User: The target is a macro domain-containing protein: MNIDIIVGDITALDVDAIVNAANSTLLGGGGVDGAIHRAAGPRLMEACLAIPELSPGVRCPTGEARITAGFDLKARYIIHTVGPIWLGGQSGEPEQLASCYRQSLALATEYDLASIAFPAISCGVYGYPPHRAARVAVRTLLDAPEGGPSVVRVCCFSEDMAATWREALSGAR

The starting binder is a nanobody: DVQLQASGGGSVQAGGSLRLSCVASQNIFDANSLGWYRQVPGSQRERVALIRGESIYYAGSVEGRFTISRDNAKNSIYLQMNNLKPEDSAVYYCRAVYDVIYWGQGTQVTVSS

Folding the sequences together gives this model.
């Protein structure tokens, strides 16, 4: 597995799948979720509405992932995952965040994808401290089973975030 | 909606050969990946061979004996199986990944000692 940390617009990447930091409804939101819906076009909302609810308002529980086509994106697929809201670290947030990466990689493996790009899951309005999130993400990616995507990118919105992920990656090797 | 029709199974003695065919109802050039899986009753399906772009993968148990190929003009995927062993006996399924994953109905391969 080749892990690369970049700064840029995840919606413009030419990879097999991009990961969307979604909420449990899967019906869009702010931040990267809103940007992905705008760039993918309206057929993405139609696909998300077709995903069955597990309970009222929940199409994807925290820590889980679902896959759709990429529609108008260069990416062929979108993997929607729901990261934890940070409540101090004692409510299962590290395990839920790790599960986002594991389940996204499992879907990428299932669909025979060669490349995947992640945002900094939960590091926006969900408030996960970036240095903690990066350590969980990097450890989970490095421990991933064989047979998944050979190219993994983490697409950060700023150089400060990218520096945090690069530090975590260097420290975990 | 994509339909996959697998055929070419049958009974053969150990050391023999079979060629499986799978015809897709949609242009296979558009698929992200094309593959063959097999299943013995009571077990999970296992990946036997896969084409993704110009890359080809084989399970270690069949490498050197099986060859996957495609014919885009015929919308067909093939599995040439040589030097068959009793352990190769299974239902074989073709699989195509487009926006979603599609499976064929399967074709039985039985290899006798």
């Amino acid at each position: 597995m080749n892990i690369d940390i970049i700064v840029g617009d995840i919606t413009a990447l030419d990879v097999d799948a991009i990961v969307n930091a979604a909420n449990s409804t899967l019906l869009g939101g702010g931040g990267v979720d809103g940007a992905i819906h705008r760039a993918a076009g309206p057929r993405l909302m139609e696909a998300c509405l077709a995903i069955p609810e597990l309970s009222p308002g929940v199409r994807c529980p925290t820590g889980e992932a679902r896959i759709t086509a990429g529609f108008d994106l260069k990416a062929r697929y979108i993997i929607h995952t729901v990261g934890p809201i940070w409540l101090g670290g004692q409510s299962g947030e590290p395990e839920q965040l790790a599960s986002c990466y594991r389940q996204s990689l499992a879907l990428a493996t299932e669909y025979d994808l060669a490349s995947i790009a992640f945002p900094a899951i939960s590091c926006g309005v969900y408030g996960y401290p970036p240095h903690r999130a990066a350590r969980v993400a990097v450890r989970t990616l490095l421990d991933a089973p064989e047979g998944g995507p050979s190219v993994v990118r983490v697409c950060c919105f700023s150089e400060d975030m990218a520096a945090t992920w690069r530090e975590a990656l260097s420290g975990a090797r | 909606d994509v339909q996959l029709q697998a055929s070419g199974g049958g009974s053969v003695q150990a050391g023999g050969s079979l060629r499986l065919s799978c015809v897709a109802s949609q242009n296979i050039f558009d698929a992200n990946s094309l593959g063959w899986y097999r299943q013995v009753p009571g077990s999970q399906r296992e990946r036997v061979a896969l084409i993704r772009g110009e890359s080809i993968y084989y399970a270690g148990s069949v490498e050197g004996r099986f060859t996957i190929s495609r014919d885009n003009a015929k919308n067909s995927i093939y599995l040439q199986m040589n030097n068959l062993k009793p352990e190769d006996s299974a239902v074989y399924y073709c699989r195509a990944v487009y926006d979603v994953i599609y499976w064929g109905q399967g074709t039985q391969v039985t290899v006798s000692s």

Where do they meet?

Expert: The site centres on the target's loop residue Asp112, with helical Glu110 and Tyr111, strand residue Tyr77, and loop residues Arg76 and Ala114 nearby. All three CDRs, the nanobody's binding loops, take part, as does its framework Arg47. Numbering is sequential along each chain, not by an antibody scheme. Every structure and binding effect here is computed, not measured.

User: Each trial alters the parent, the best binder so far. What does Arg52 to Tyr in CDR2 do?

Expert: It is predicted to bind far worse. Arg52 hydrogen-bonds to the backbone of target Asp112 and rests against target Ala114, while the variant has no reliable placement. A rigid ring probably cannot reproduce arginine's flexible reach.

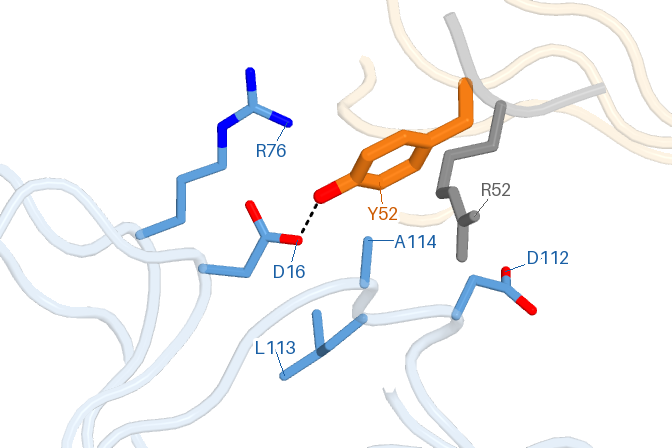
Arg52 to Tyr near target Asp112 and Ala114, with the old side chain gray, the new one orange and target residues blue. Each close-up shows one of several predicted models, with close polar atoms joined by dashes; the text counts only contacts that most of the models share.

User: And Val97 to Thr in CDR3?

Expert: This is a poorer predicted binder. Both side chains touch target Tyr111, but a hydroxyl may suit that ring less than a methyl. Nearby contacts also shift: the binder's Asn32 and Tyr37 gain hydrogen bonds to target Tyr77 and Asp112, while its Asp30 and Ser33 lose theirs to target Arg76 and Asp112.

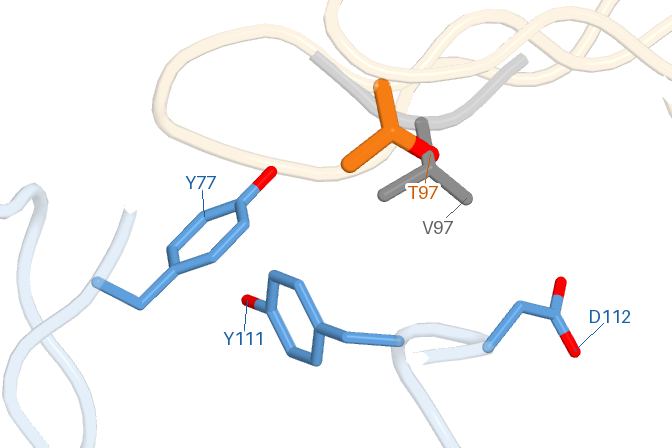
Val97 to Thr, with target Tyr77, Tyr111 and Asp112.

User: What about the next residue, Tyr98 to Lys?

Expert: The swap is predicted to be harmless, but brings no gain and is not kept. Either residue hydrogen-bonds to target Tyr77 through its own backbone, which may explain the tolerance.

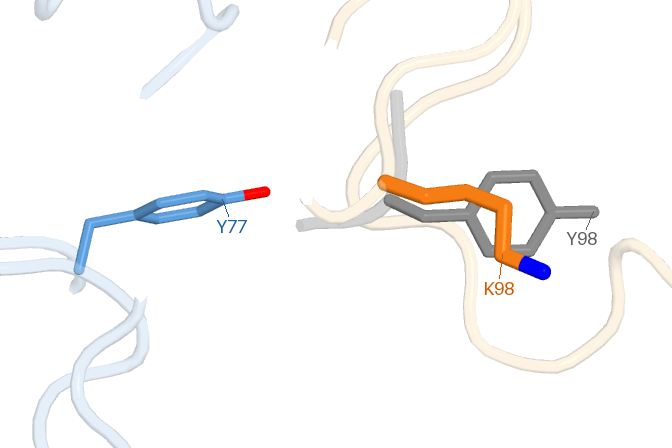
Tyr98 to Lys beside target Tyr77.

User: How does Ile101 to Trp in CDR3 fare?

Expert: It is predicted to be very harmful. Ile101 lies against the target helix at Glu110 and Tyr111, and with tryptophan no dependable complex emerges. The bulky indole may not fit there.

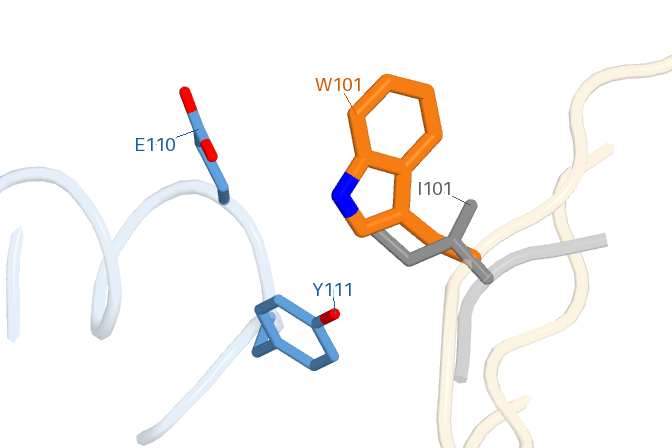
Ile101 to Trp, with target Glu110 and Tyr111.

User: And Arg95 to Phe, also in CDR3?

Expert: The variant is a far poorer predicted binder. Arg95 forms a salt bridge with target Asp112 and a hydrogen bond to the backbone of target Glu110. Phenylalanine's side chain can make neither, which likely explains why the nanobody finds no convincing position.

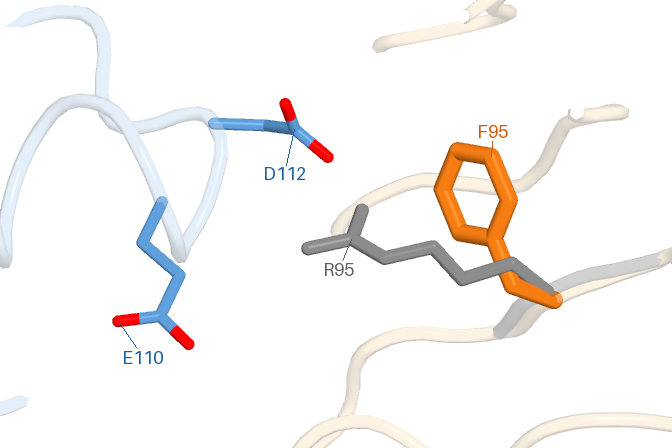
Arg95 to Phe, overlaid on the parent's pose, with target Glu110 and Asp112.

User: What happens with Tyr98 to Asn?

Expert: It is predicted to bind worse. The backbone hydrogen bond to target Tyr77 survives, as it does with lysine, so the contacts do not explain the difference.

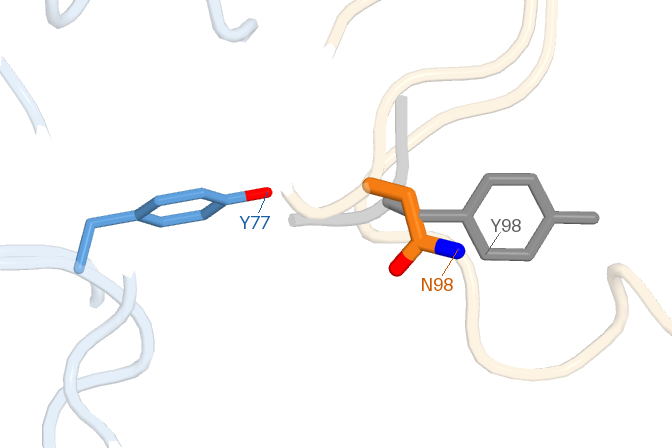
Tyr98 to Asn beside target Tyr77.

User: What about Tyr57 to Lys in CDR2?

Expert: This variant is predicted to bind far better and becomes the parent. Neither residue keeps up any contact with the target, so the cause is unclear. The added positive charge might favor an acidic part of the target from a distance, or the swap might influence the loop's shape.

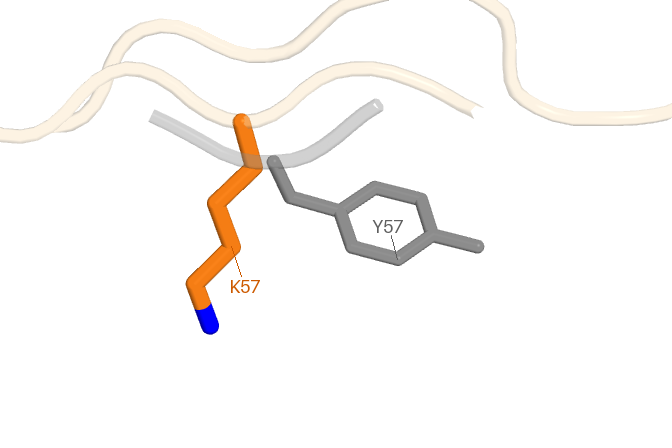
Tyr57 to Lys, with no target residue near enough to draw.

User: And Asp99 to Val in CDR3?

Expert: Predicted binding is about the same, so the parent keeps Asp99. Both residues touch Ala69 on a target strand. Valine adds a hydrogen bond from its backbone to target Tyr111, with no evident net benefit.

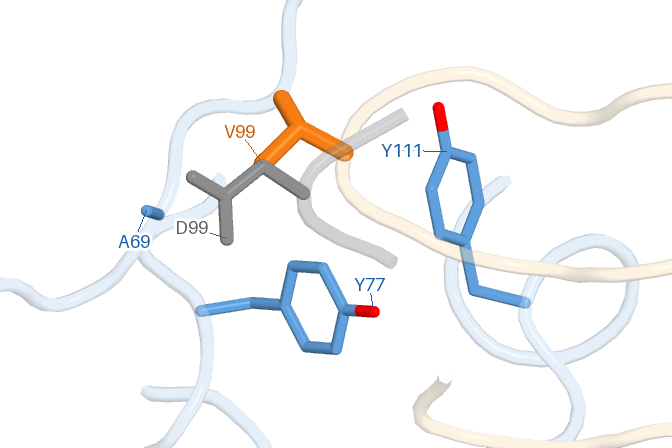
Asp99 to Val, with target Ala69, Tyr77 and Tyr111.

User: What does Leu50 to Pro in CDR2 do?

Expert: It makes a far poorer predicted binder. Leu50 sits against target Asp112, whereas proline has no lasting contact. The binder's Asn32 also leaves target Tyr77, though its Arg47 gains a hydrogen bond to the backbone of target Thr109. Besides removing packing, proline may distort the local backbone.

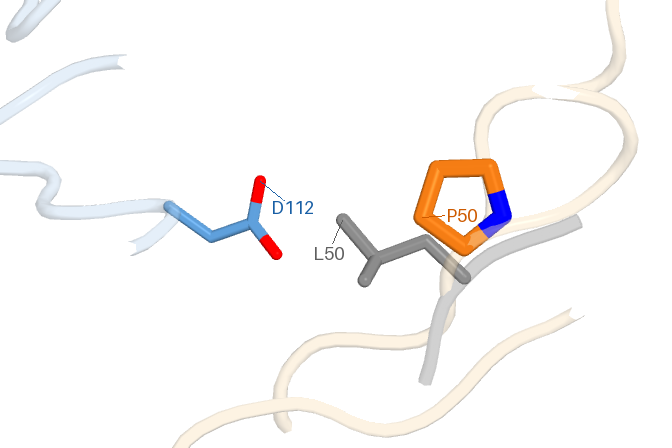
Leu50 to Pro near target Asp112.

User: How about Asn32 to Phe in CDR1?

Expert: The swap is predicted to be helpful, and joins Lys57 in the parent. Asn32 touches target Arg76 and Tyr77 and hydrogen-bonds to the backbone of target Tyr111. Phenylalanine gives up that bond but extends the packing to target Asp16 and Leu113, and this broader coverage plausibly outweighs the loss.

Elsewhere, binder Arg52 trades a salt bridge with target Asp16 for contact with target Ala114. Target Arg76 loses its bond to the backbone of binder Asp30 and gains a salt bridge with binder Asp99.

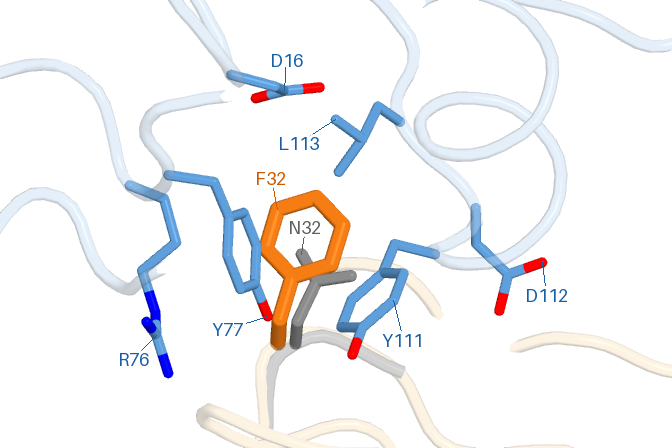
Asn32 to Phe among target Asp16, Arg76, Tyr77, Tyr111 and Leu113.

User: What comes of Arg52 to Lys?

Expert: It is predicted to bind worse. Lysine keeps the bond to the backbone of target Asp112 and adds a salt bridge with target Asp16, but loses contact with target Ala114. Binder Ser33 also stops packing against target Asp112. The fit of arginine's broad, flat tip seems to matter more than an extra charge pair.

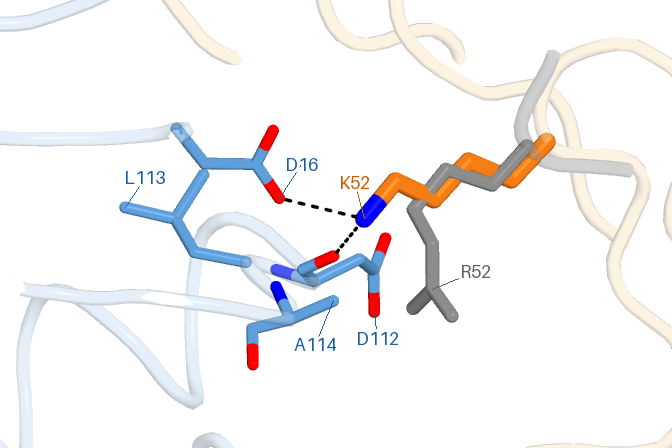
Arg52 to Lys, with target Asp16, Asp112, Leu113 and Ala114.

User: And Phe32 to Ile?

Expert: This one is predicted to be very harmful. Isoleucine still meets target Arg76 and Tyr77 but no longer reaches Asp16 or Leu113, and binder Asp99 loses its salt bridge with target Arg76. Hydrophobicity alone appears insufficient without the ring's size and shape.

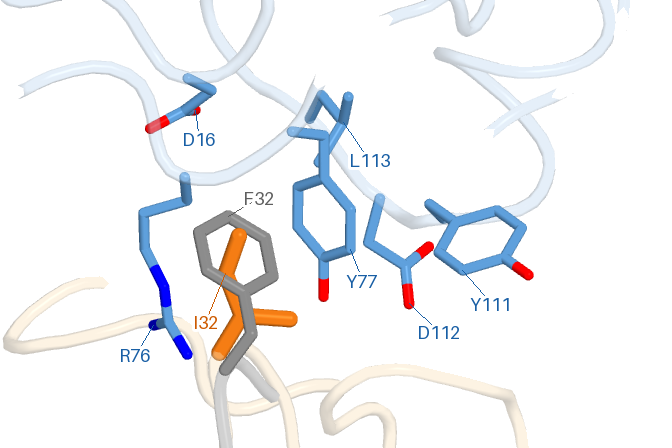
Phe32 to Ile among target Asp16, Arg76, Tyr77 and Leu113.

User: What about Asp99 to Leu?

Expert: The variant is predicted to bind far worse. Leucine keeps the contact with target Ala69 but cannot form the salt bridge with target Arg76. Valine is tolerated here in an earlier parent that lacks this bridge, so the charge may matter only once Phe32 is present. Leucine's greater size could also contribute.

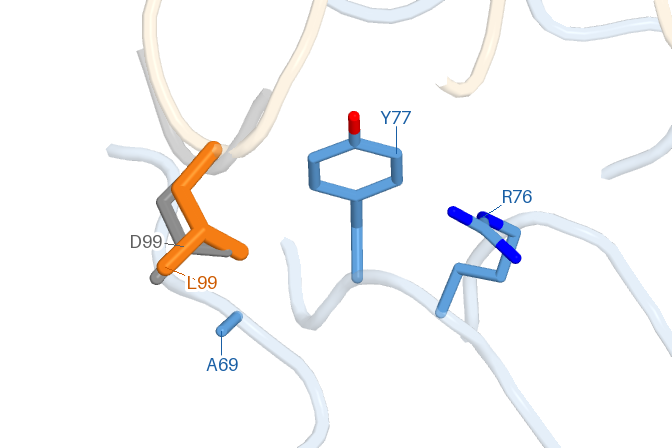
Asp99 to Leu, with target Ala69, Arg76 and Tyr77.

User: How does Arg95 to Lys fare?

Expert: It is a better predicted binder and becomes the parent. Lysine preserves both the salt bridge with target Asp112 and the bond to the backbone of target Glu110. The binder's framework Tyr37 also gains a hydrogen bond to target Asp112, perhaps because the slimmer cation leaves it room.

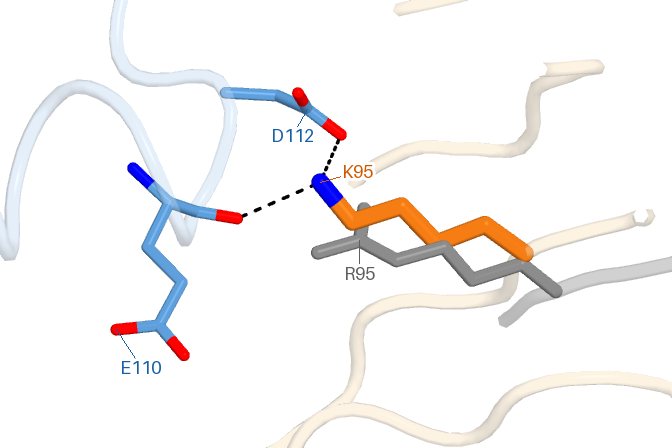
Arg95 to Lys, with target Glu110 and Asp112.

User: And Ser33 to Phe in CDR1?

Expert: The swap is predicted to be very harmful and is not kept. Ser33 nestles against target Asp112 and hydrogen-bonds to it, while the variant cannot be placed with confidence. Phenylalanine removes the hydroxyl and probably crowds the groups around that aspartate.

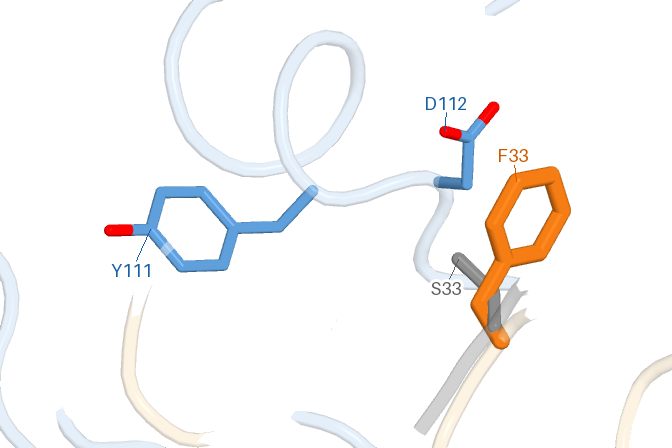
Ser33 to Phe near target Tyr111 and Asp112.

User: Which design is best overall?

Expert: The one carrying Tyr57 to Lys, Asn32 to Phe and Arg95 to Lys. It is predicted to bind far better than the start, with a confidently modelled interface.

Its sequence is: DVQLQASGGGSVQAGGSLRLSCVASQNIFDAFSLGWYRQVPGSQRERVALIRGESIKYAGSVEGRFTISRDNAKNSIYLQMNNLKPEDSAVYYCKAVYDVIYWGQGTQVTVSS

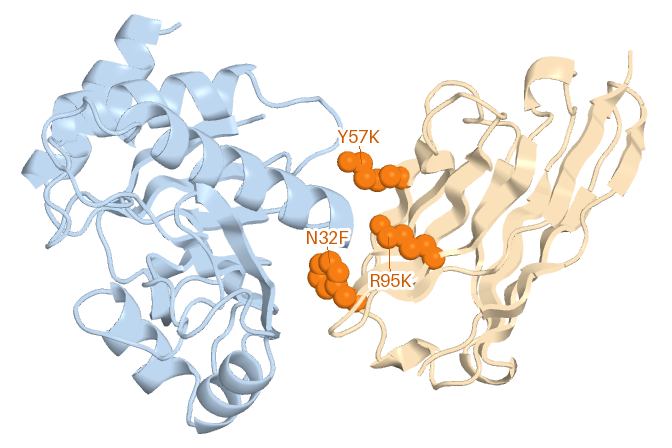
The final complex, with the target pale blue, the binder pale orange and the side chains that differ from the start as orange spheres.

User: What does this target want from a binder?

Expert: The predictions favor surrounding target Asp112 with complementary binder groups: positive charges from Arg47 and Lys95, hydroxyls from Ser33 and Tyr37, and packing from Leu50. Lysine is preferred at binder position 95 and arginine at 52, so the two cations are not interchangeable.

Around that core, they favor an aromatic Phe32 spanning target Asp16, Arg76, Tyr77 and Leu113, together with an acidic binder Asp99 facing target Arg76. The binder's modestly sized, nonpolar Val97 and Ile101 suit the target helix at Tyr111. Binder position 98 bonds through its backbone and accepts tyrosine or lysine, though asparagine does worse, and lysine is favored at 57 despite having no persistent contact.

They argue against bulky rings at binder positions 33, 52, 95 and 101, proline at 50, threonine at 97, isoleucine at 32, and leucine in place of a salt-bridged Asp99.